Shaping a minibinder against a Trichoderma hydrophobin

A lone aromatic residue, a phenylalanine, stands among the valines, leucine and isoleucine of this site on the target, a hydrophobin from Trichoderma. Polar and acidic side chains complete a surface made mostly of strands.

The target sequence is: MKMNMKVLILTGILTARAVAYDPCPTENQGVALCCRLVSGEVGVDCGFVVGEIANITLFEEACQEDNAVPRCCQDLVLGFGINCTDPVGLDN

The starting design, a helical minibinder of 91 residues, is: DNNDIQKFAISIIRRFKEIMEEGDGEELRELFMEIVMKLKELAKENKDGKKRRRLRRIIRRIRRLLEEGPGTEEEYEEIFKEAVRLLLAVS

Backbone model:
Amino acid sequence: MKMNMKVLILTGILTARAVAYDPCPTENQGVALCCRLVSGEVGVDCGFVVGEIANITLFEEACQEDNAVPRCCQDLVLGFGINCTDPVGLDN
Amino acid sequence: DNNDIQKFAISIIRRFKEIMEEGDGEELRELFMEIVMKLKELAKENKDGKKRRRLRRIIRRIRRLLEEGPGTEEEYEEIFKEAVRLLLAVS
């Protein structure tokens, strides 16, 4: 089982160096949105994130341009975020 | 309760999307009648006079649209979005 340990370590190191931030990892809540108001699981006045969201700080900053907060939703319908939750790394 | 209102809002948003995609006018009328009933319940229970007036005003707008219709797709979308925003704001 350890015969390819050198390759696994190198692959793991490269993966760690290139690890992309996944803000919305929860299945069925994978849509990254900026919402101007939040009412529990419903986002109001939501839109798709514009630009790169390489970490939670950049996600928050991108949404702040529209006076909004970051959300991870199942869908965006008529400007509403449906079944939303907090993105990974959000400070409470 | 706030959780019940959020669940209701999600349900009607999904139904509105499906109704508009299929173009079923009878289902659209039924949806708006359900929204009116919910708005009336909230207006009856709300102690804030400003919120009650906002609720009654949108109820009148919905009834007018249903009575004088058919409206345009944009008119139904606008009033639907306003109704949902108000449901969430008064909960």

The binder faces the site with helix 1 and helix 4. Both chains have a Phe80, so watch which one is meant. Each candidate is made from the working design, the best so far, and compared with it. All structures and changes in binding here come from computation, not measurement.

Q: The first candidate carries Ile13Ala and Glu77Tyr. Binder Ile13, on helix 1, rests against target Val77, Phe80 and Ile82, while Glu77, on helix 4, touches target Leu78. What happens?

A: Predicted affinity falls sharply, and the binder cannot be placed reliably on the target. Alanine probably leaves a gap over the hydrophobic patch, although the tyrosine may share the blame. The starting design stays.

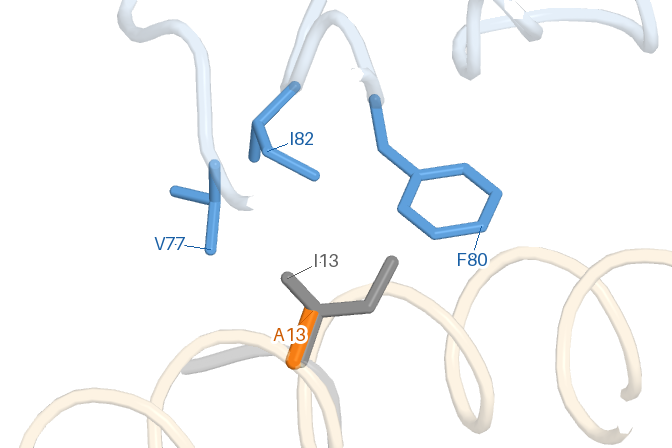
Ile13Ala is shown with the old side chain in gray, the new one in orange, and target Val77, Phe80 and Ile82 in blue. Dashes in these pictures mark polar contacts in a single prediction; the text counts only contacts that most of the models share.

Q: On helix 1, Arg14 hydrogen-bonds to target Gln74, and Lys17 forms a salt bridge with target Asp75 while leaning on Val77. How do Arg14Thr and Lys17Ile fare?

A: This candidate is predicted to bind more weakly. Ile17 touches target Val77 and Leu78, but Thr14 has no steady partner, and binder Ile13 loses target Ile82. The added hydrophobic contact apparently cannot repay these losses, which include both polar links.

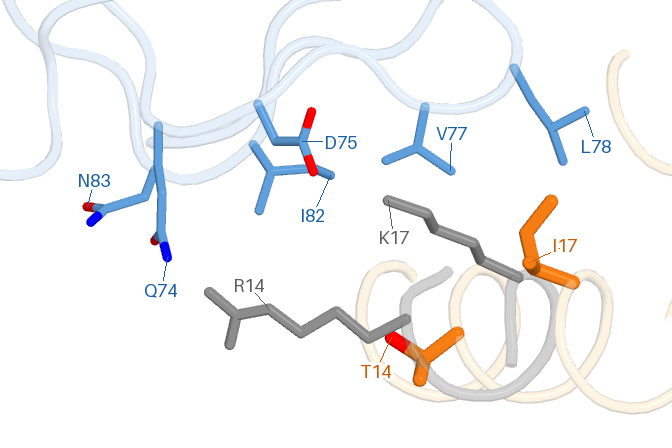
Lys17Ile and Arg14Thr are shown near target Gln74, Asp75, Val77 and Leu78.

Q: Gln6 on helix 1 touches target Ser39, and Leu88 on helix 4 touches target Ser39 and Val42. What do Gln6Glu and Leu88Phe do?

A: The predicted effect is negative. Phe88 adds target Val44, and Glu6 hydrogen-bonds to the backbone of target Gly40 and Glu41. However, Glu6 also brings its negative charge close to that of Glu41, so repulsion may outweigh the gains.

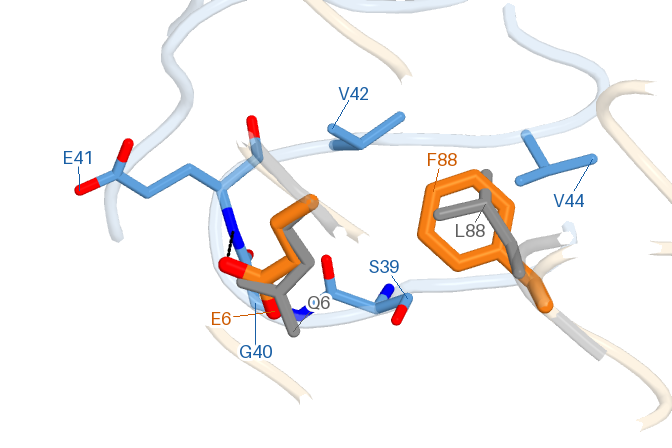
Gln6Glu and Leu88Phe appear with target Ser39, Gly40, Glu41, Val42 and Val44.

Q: What about Ile13Leu and Arg14Lys, where the isoleucine covers target Val77, Phe80 and Ile82 and the arginine bonds to target Gln74?

A: Predicted affinity rises, and both substitutions enter the working design. The old contacts survive, and Lys14 also lies against target Ile82. Binder Ile10 gains target Asn83, and binder Leu88 gains target Phe80. Similar chemistry in a new shape seems to seat the helices better, though neither substitution can be credited alone.

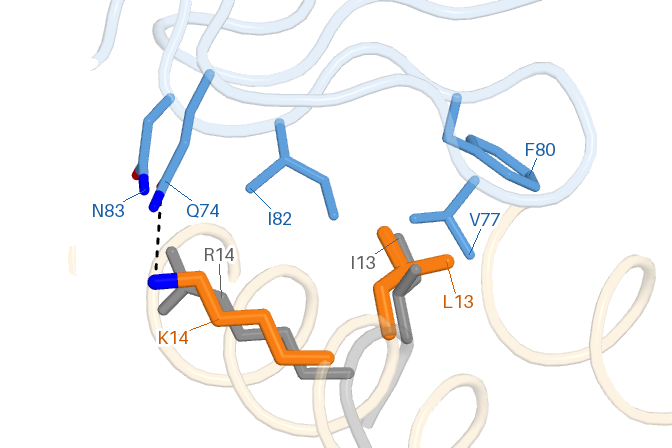
Ile13Leu and Arg14Lys are drawn with target Gln74, Val77, Phe80 and Ile82.

Q: Lys7 on helix 1 has no steady target contact, and the binder's Phe80 on helix 4 meets target Leu78. What follows from Lys7Ser and Phe80Val?

A: Predicted binding is about the same, so neither is kept. Ser7 also lacks a partner, and Val80 still meets target Leu78, suggesting that this contact does not require a ring.

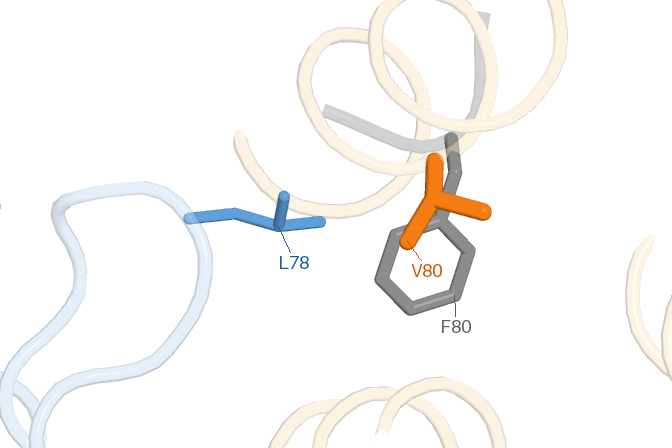
The binder's Phe80Val is shown beside target Leu78.

Q: Binder Gln6 now only grazes the target from Ser39 to Val42, and Glu77 touches target Leu78. How does a candidate with Gln6Lys and Glu77Lys compare?

A: It comes out level in the prediction and is set aside. Lys6 touches target Ser39 and Lys77 keeps target Leu78, while binder Lys14 loses its bond to target Gln74. The contact at position 77 probably relies on side-chain carbons more than on charge.

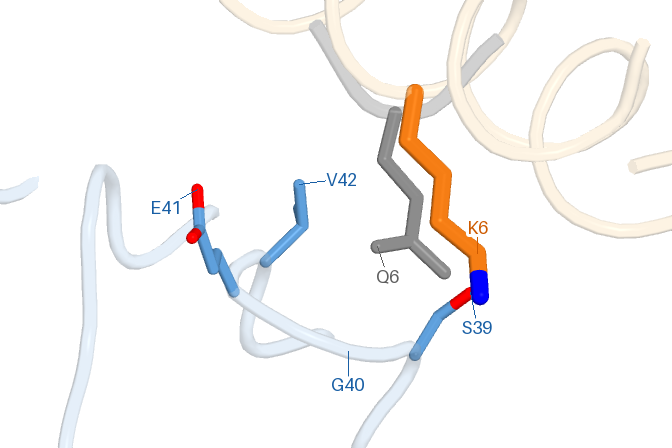
Gln6Lys is shown with the target stretch from Ser39 to Val42.

Q: Gln6Pro replaces the same loosely placed glutamine, and Leu88Ile changes a side chain lying on target Ser39, Val42 and Phe80. What is the result?

A: Predicted affinity holds steady, and the working design stands. Pro6 only brushes the target, Ile88 settles on target Val44 and Phe80, and binder Ile10 picks up target Glu41. This looks like an even trade of contacts.

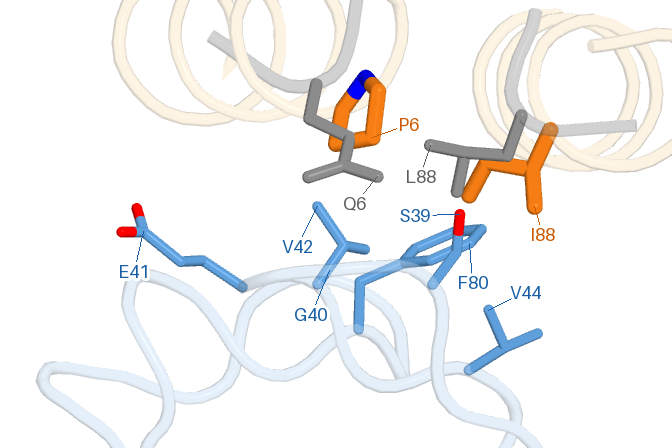
Leu88Ile and Gln6Pro appear near target Ser39, Val42, Val44 and Phe80.

Q: Ile10 on helix 1 sits against target Val42, Ile82 and Asn83, one turn from the lightly engaged Gln6. What do Gln6Trp and Ile10Val bring?

A: Predicted affinity decreases greatly. Trp6 rests on target Glu41, but Val10 scarcely reaches the isoleucine's partners, and binder Lys14 loses its bond to target Gln74. Shortening position 10 is a plausible cause, though the bulky tryptophan could also displace the helix.

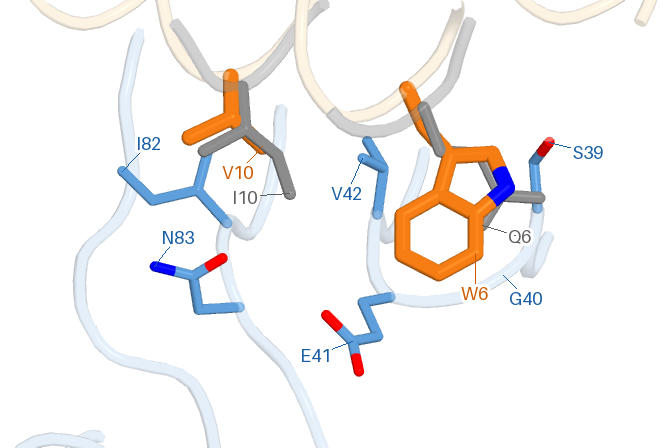
Gln6Trp and Ile10Val are drawn with target Glu41, Val42, Ile82 and Asn83.

Q: Ile12 on helix 1 has no lasting target contact, while Arg85 on helix 4 forms a salt bridge with target Asp45 and lies against target Phe80. How do Ile12Thr and Arg85Leu turn out?

A: The predicted effect is neutral, and neither carries forward. Thr12 stays out of contact, Leu85 keeps target Phe80, and binder Gln6 gains hydrogen bonds to target Ser39 and the Glu41 backbone. Either the salt bridge matters little or these bonds offset its loss.

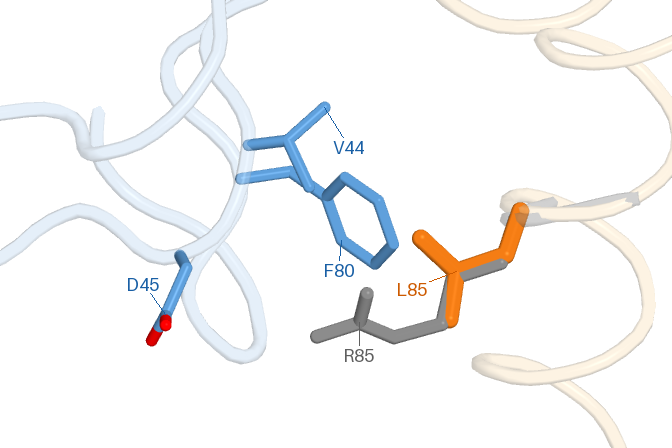
Arg85Leu is shown with target Val44, Asp45 and Phe80.

Q: Binder Leu13 covers target Val77, Phe80 and Ile82, and Val84 on helix 4 touches the same phenylalanine. What happens with Leu13His and Val84Phe?

A: The candidate comes out far behind in the prediction, with no dependable bound arrangement. A polar histidine may suit this oily patch poorly, and a ring at position 84 may crowd it.

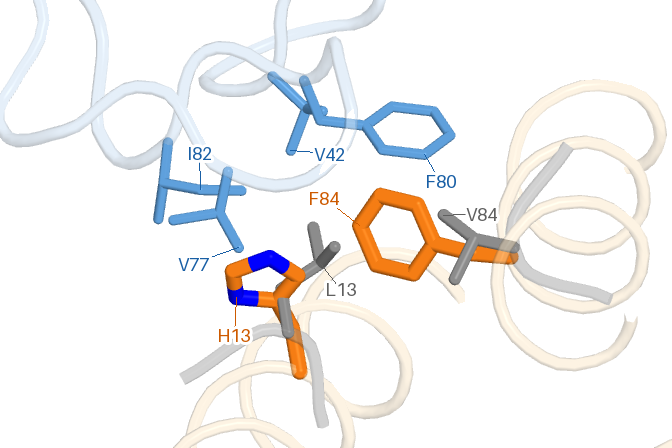
Leu13His and Val84Phe appear with target Val42, Val77, Phe80 and Ile82.

Q: Phe16 on helix 1 lies against target Leu78, and its neighbor Lys17 pairs with target Asp75 and touches Val77. What comes of Phe16Asp and Lys17Ile?

A: Binding is predicted to be much weaker, and the binder's placement becomes uncertain. Lys17Ile appeared earlier in a milder setback, so the aspartate is the likelier culprit, since it would put a charge against a hydrophobic leucine.

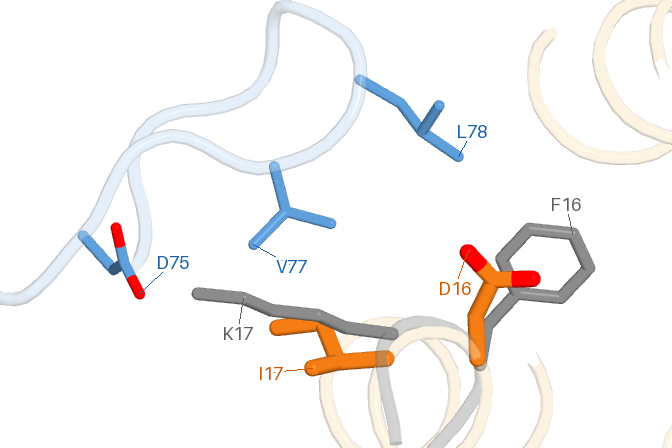
Lys17Ile and Phe16Asp are shown near target Asp75, Val77 and Leu78.

Q: The binder's Phe80 touches target Leu78, and its Leu88 touches target Ser39, Val42 and Phe80. How do Phe80Tyr and Leu88Phe perform?

A: The predicted effect is strongly negative, and no trustworthy complex emerges. Burying the tyrosine's hydroxyl may be costly. Both candidates with Leu88Phe have lost ground, so its bulk may contribute too.

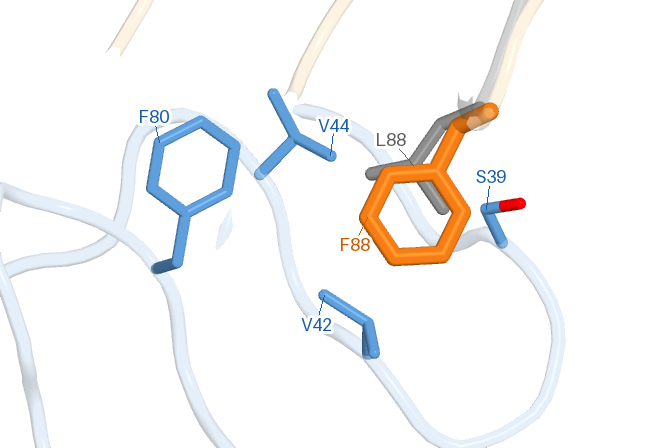
Leu88Phe is drawn with target Ser39, Val42, Val44 and Phe80.

Q: Binder Val84 and Arg85 both touch target Phe80, and the arginine also pairs with target Asp45. What about Val84Phe with Arg85Leu?

A: Predicted affinity falls steeply. Both new residues touch target Phe80, and Phe84 adds target Val42. Helix 1 gains contacts with target Val42 and Leu78, but its Ile10 and Leu13 lose target Ile82, and Ile10 also loses Asn83. Because Arg85Leu was tolerated earlier, the likely cause is the large ring pushing helix 1 out of place.

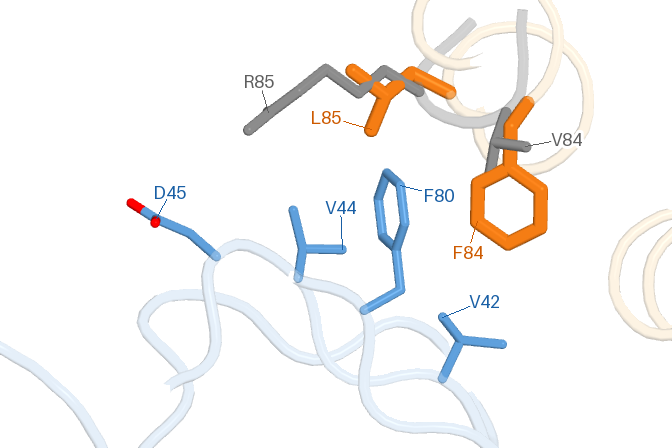
Arg85Leu and Val84Phe appear beside target Val42, Asp45 and Phe80.

Q: Binder Gln6 skims the target from Ser39 to Val42, and Leu86 on helix 4 has no steady target partner. What do Gln6Ile and Leu86Ala do?

A: This candidate is predicted to bind more tightly and becomes the working design. Ile6 rests on target Ser39, while Ala86 remains out of contact. Firmer packing may help, but Lys6 touched that serine in a candidate that gained nothing, so an indirect effect of Ala86 is also possible.

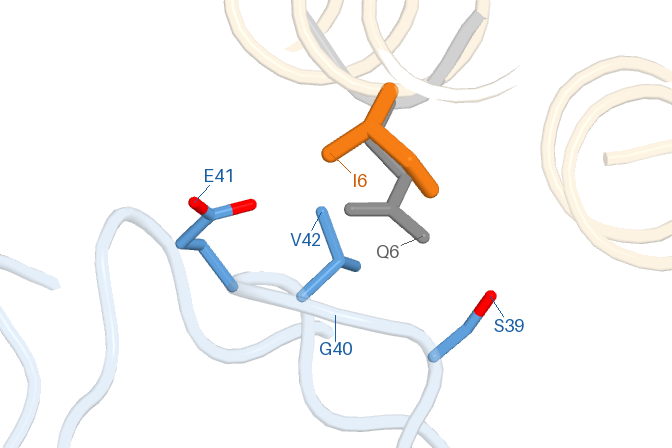
Gln6Ile is shown with target Ser39, Gly40, Glu41 and Val42.

Q: Binder Ile10 meets target Val42, Ile82 and Asn83, and Leu13 meets target Val77, Phe80 and Ile82. Where do Ile10Thr and Leu13Val lead?

A: Predicted affinity decreases. Thr10 exchanges that packing for a hydrogen bond to target Glu41, and Val13 no longer reaches target Phe80. Binder Ile6 loses target Ser39, and Leu88 loses target Phe80. The smaller side chains probably cover the hydrophobic surface too thinly.

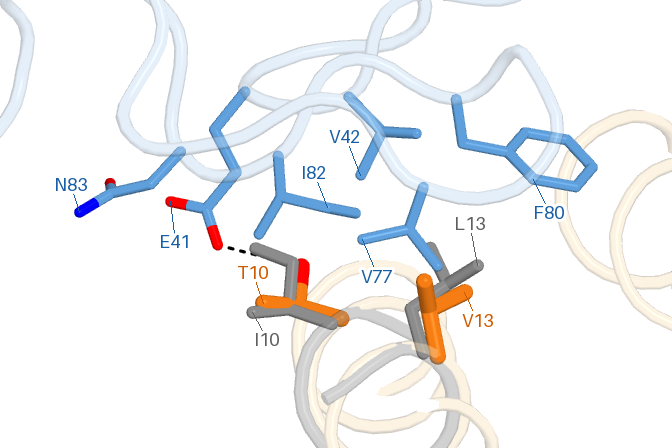
Ile10Thr and Leu13Val are drawn with target Glu41, Val42, Phe80 and Ile82.

Q: Asn3 on helix 1 makes no steady target contact, and Arg85 now touches only target Phe80. How do Asn3Gln and Arg85Leu compare?

A: Predicted binding is essentially unchanged, and neither is adopted. Gln3 finds no partner, and Leu85 keeps target Phe80, which suggests that leucine can stand in for the arginine's carbon chain.

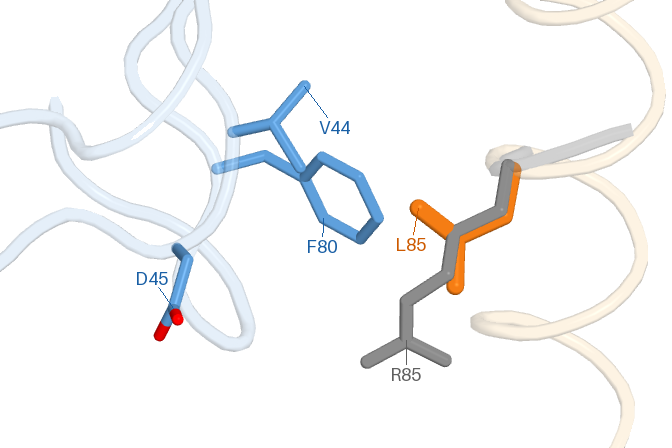
Arg85Leu appears near target Val44, Asp45 and Phe80.

Q: Lys50 and Arg53 lie on binder helix 3, without steady target contacts. What follows from Lys50Glu and Arg53Glu?

A: The prediction is about even, and the working design is retained. Neither glutamate engages the target, so these charges are probably too distant to matter.

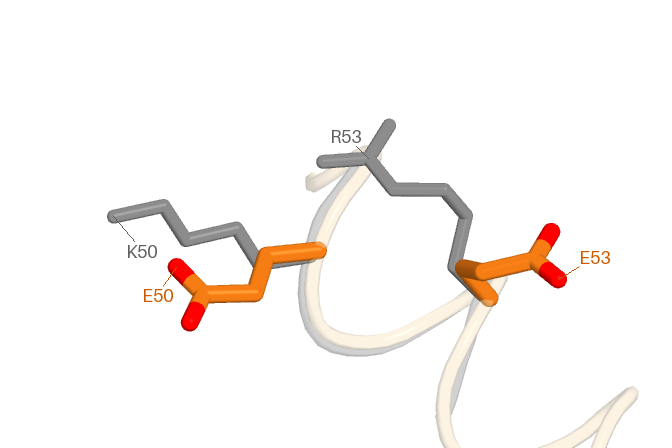
Lys50Glu and Arg53Glu are shown with no target residue close enough to draw.

The best design overall carries Gln6Ile, Ile13Leu, Arg14Lys and Leu86Ala. It is predicted to bind more tightly than the start, with a confidently modelled interface that also includes a hydrogen bond from binder Ser91 to target Ser39.

Its sequence is: DNNDIIKFAISILKRFKEIMEEGDGEELRELFMEIVMKLKELAKENKDGKKRRRLRRIIRRIRRLLEEGPGTEEEYEEIFKEAVRALLAVS

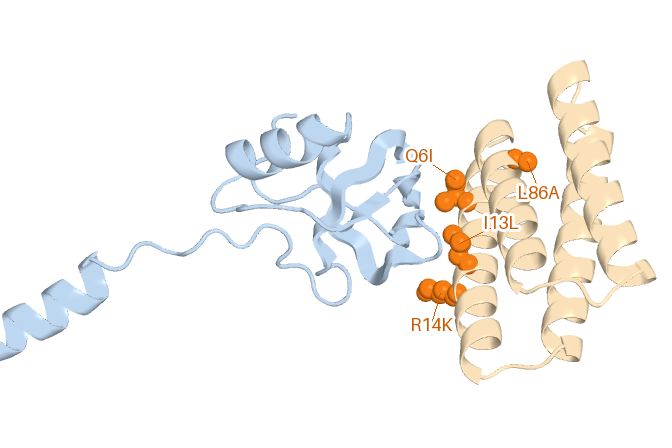
The whole final complex shows the target in pale blue and the binder in pale orange, with side chains that differ from the start as orange spheres.

Because substitutions came in pairs, lessons about single positions are inferences. The predictions favor closely fitted hydrophobic side chains over target Val42, Val77, Phe80 and Ile82: isoleucine at binder position 10, leucine at 13, a compact valine at 84, and leucine or isoleucine at 88. They also favor binder Phe16 against target Leu78, Ile6 against target Ser39, and lysines at 14 and 17 reaching target Gln74 and Asp75.

The predictions tolerate lysine at binder position 77, valine at 80, leucine at 85 and reversed charges at 50 and 53. They disfavor candidates with smaller or polar residues at 10 and 13, aromatic rings at 84 or 88, tyrosine at 80, aspartate at 16, glutamate or tryptophan at 6, or the loss of both polar links at 14 and 17. Above all, they favor keeping the target's hydrophobic patch covered without crowding it.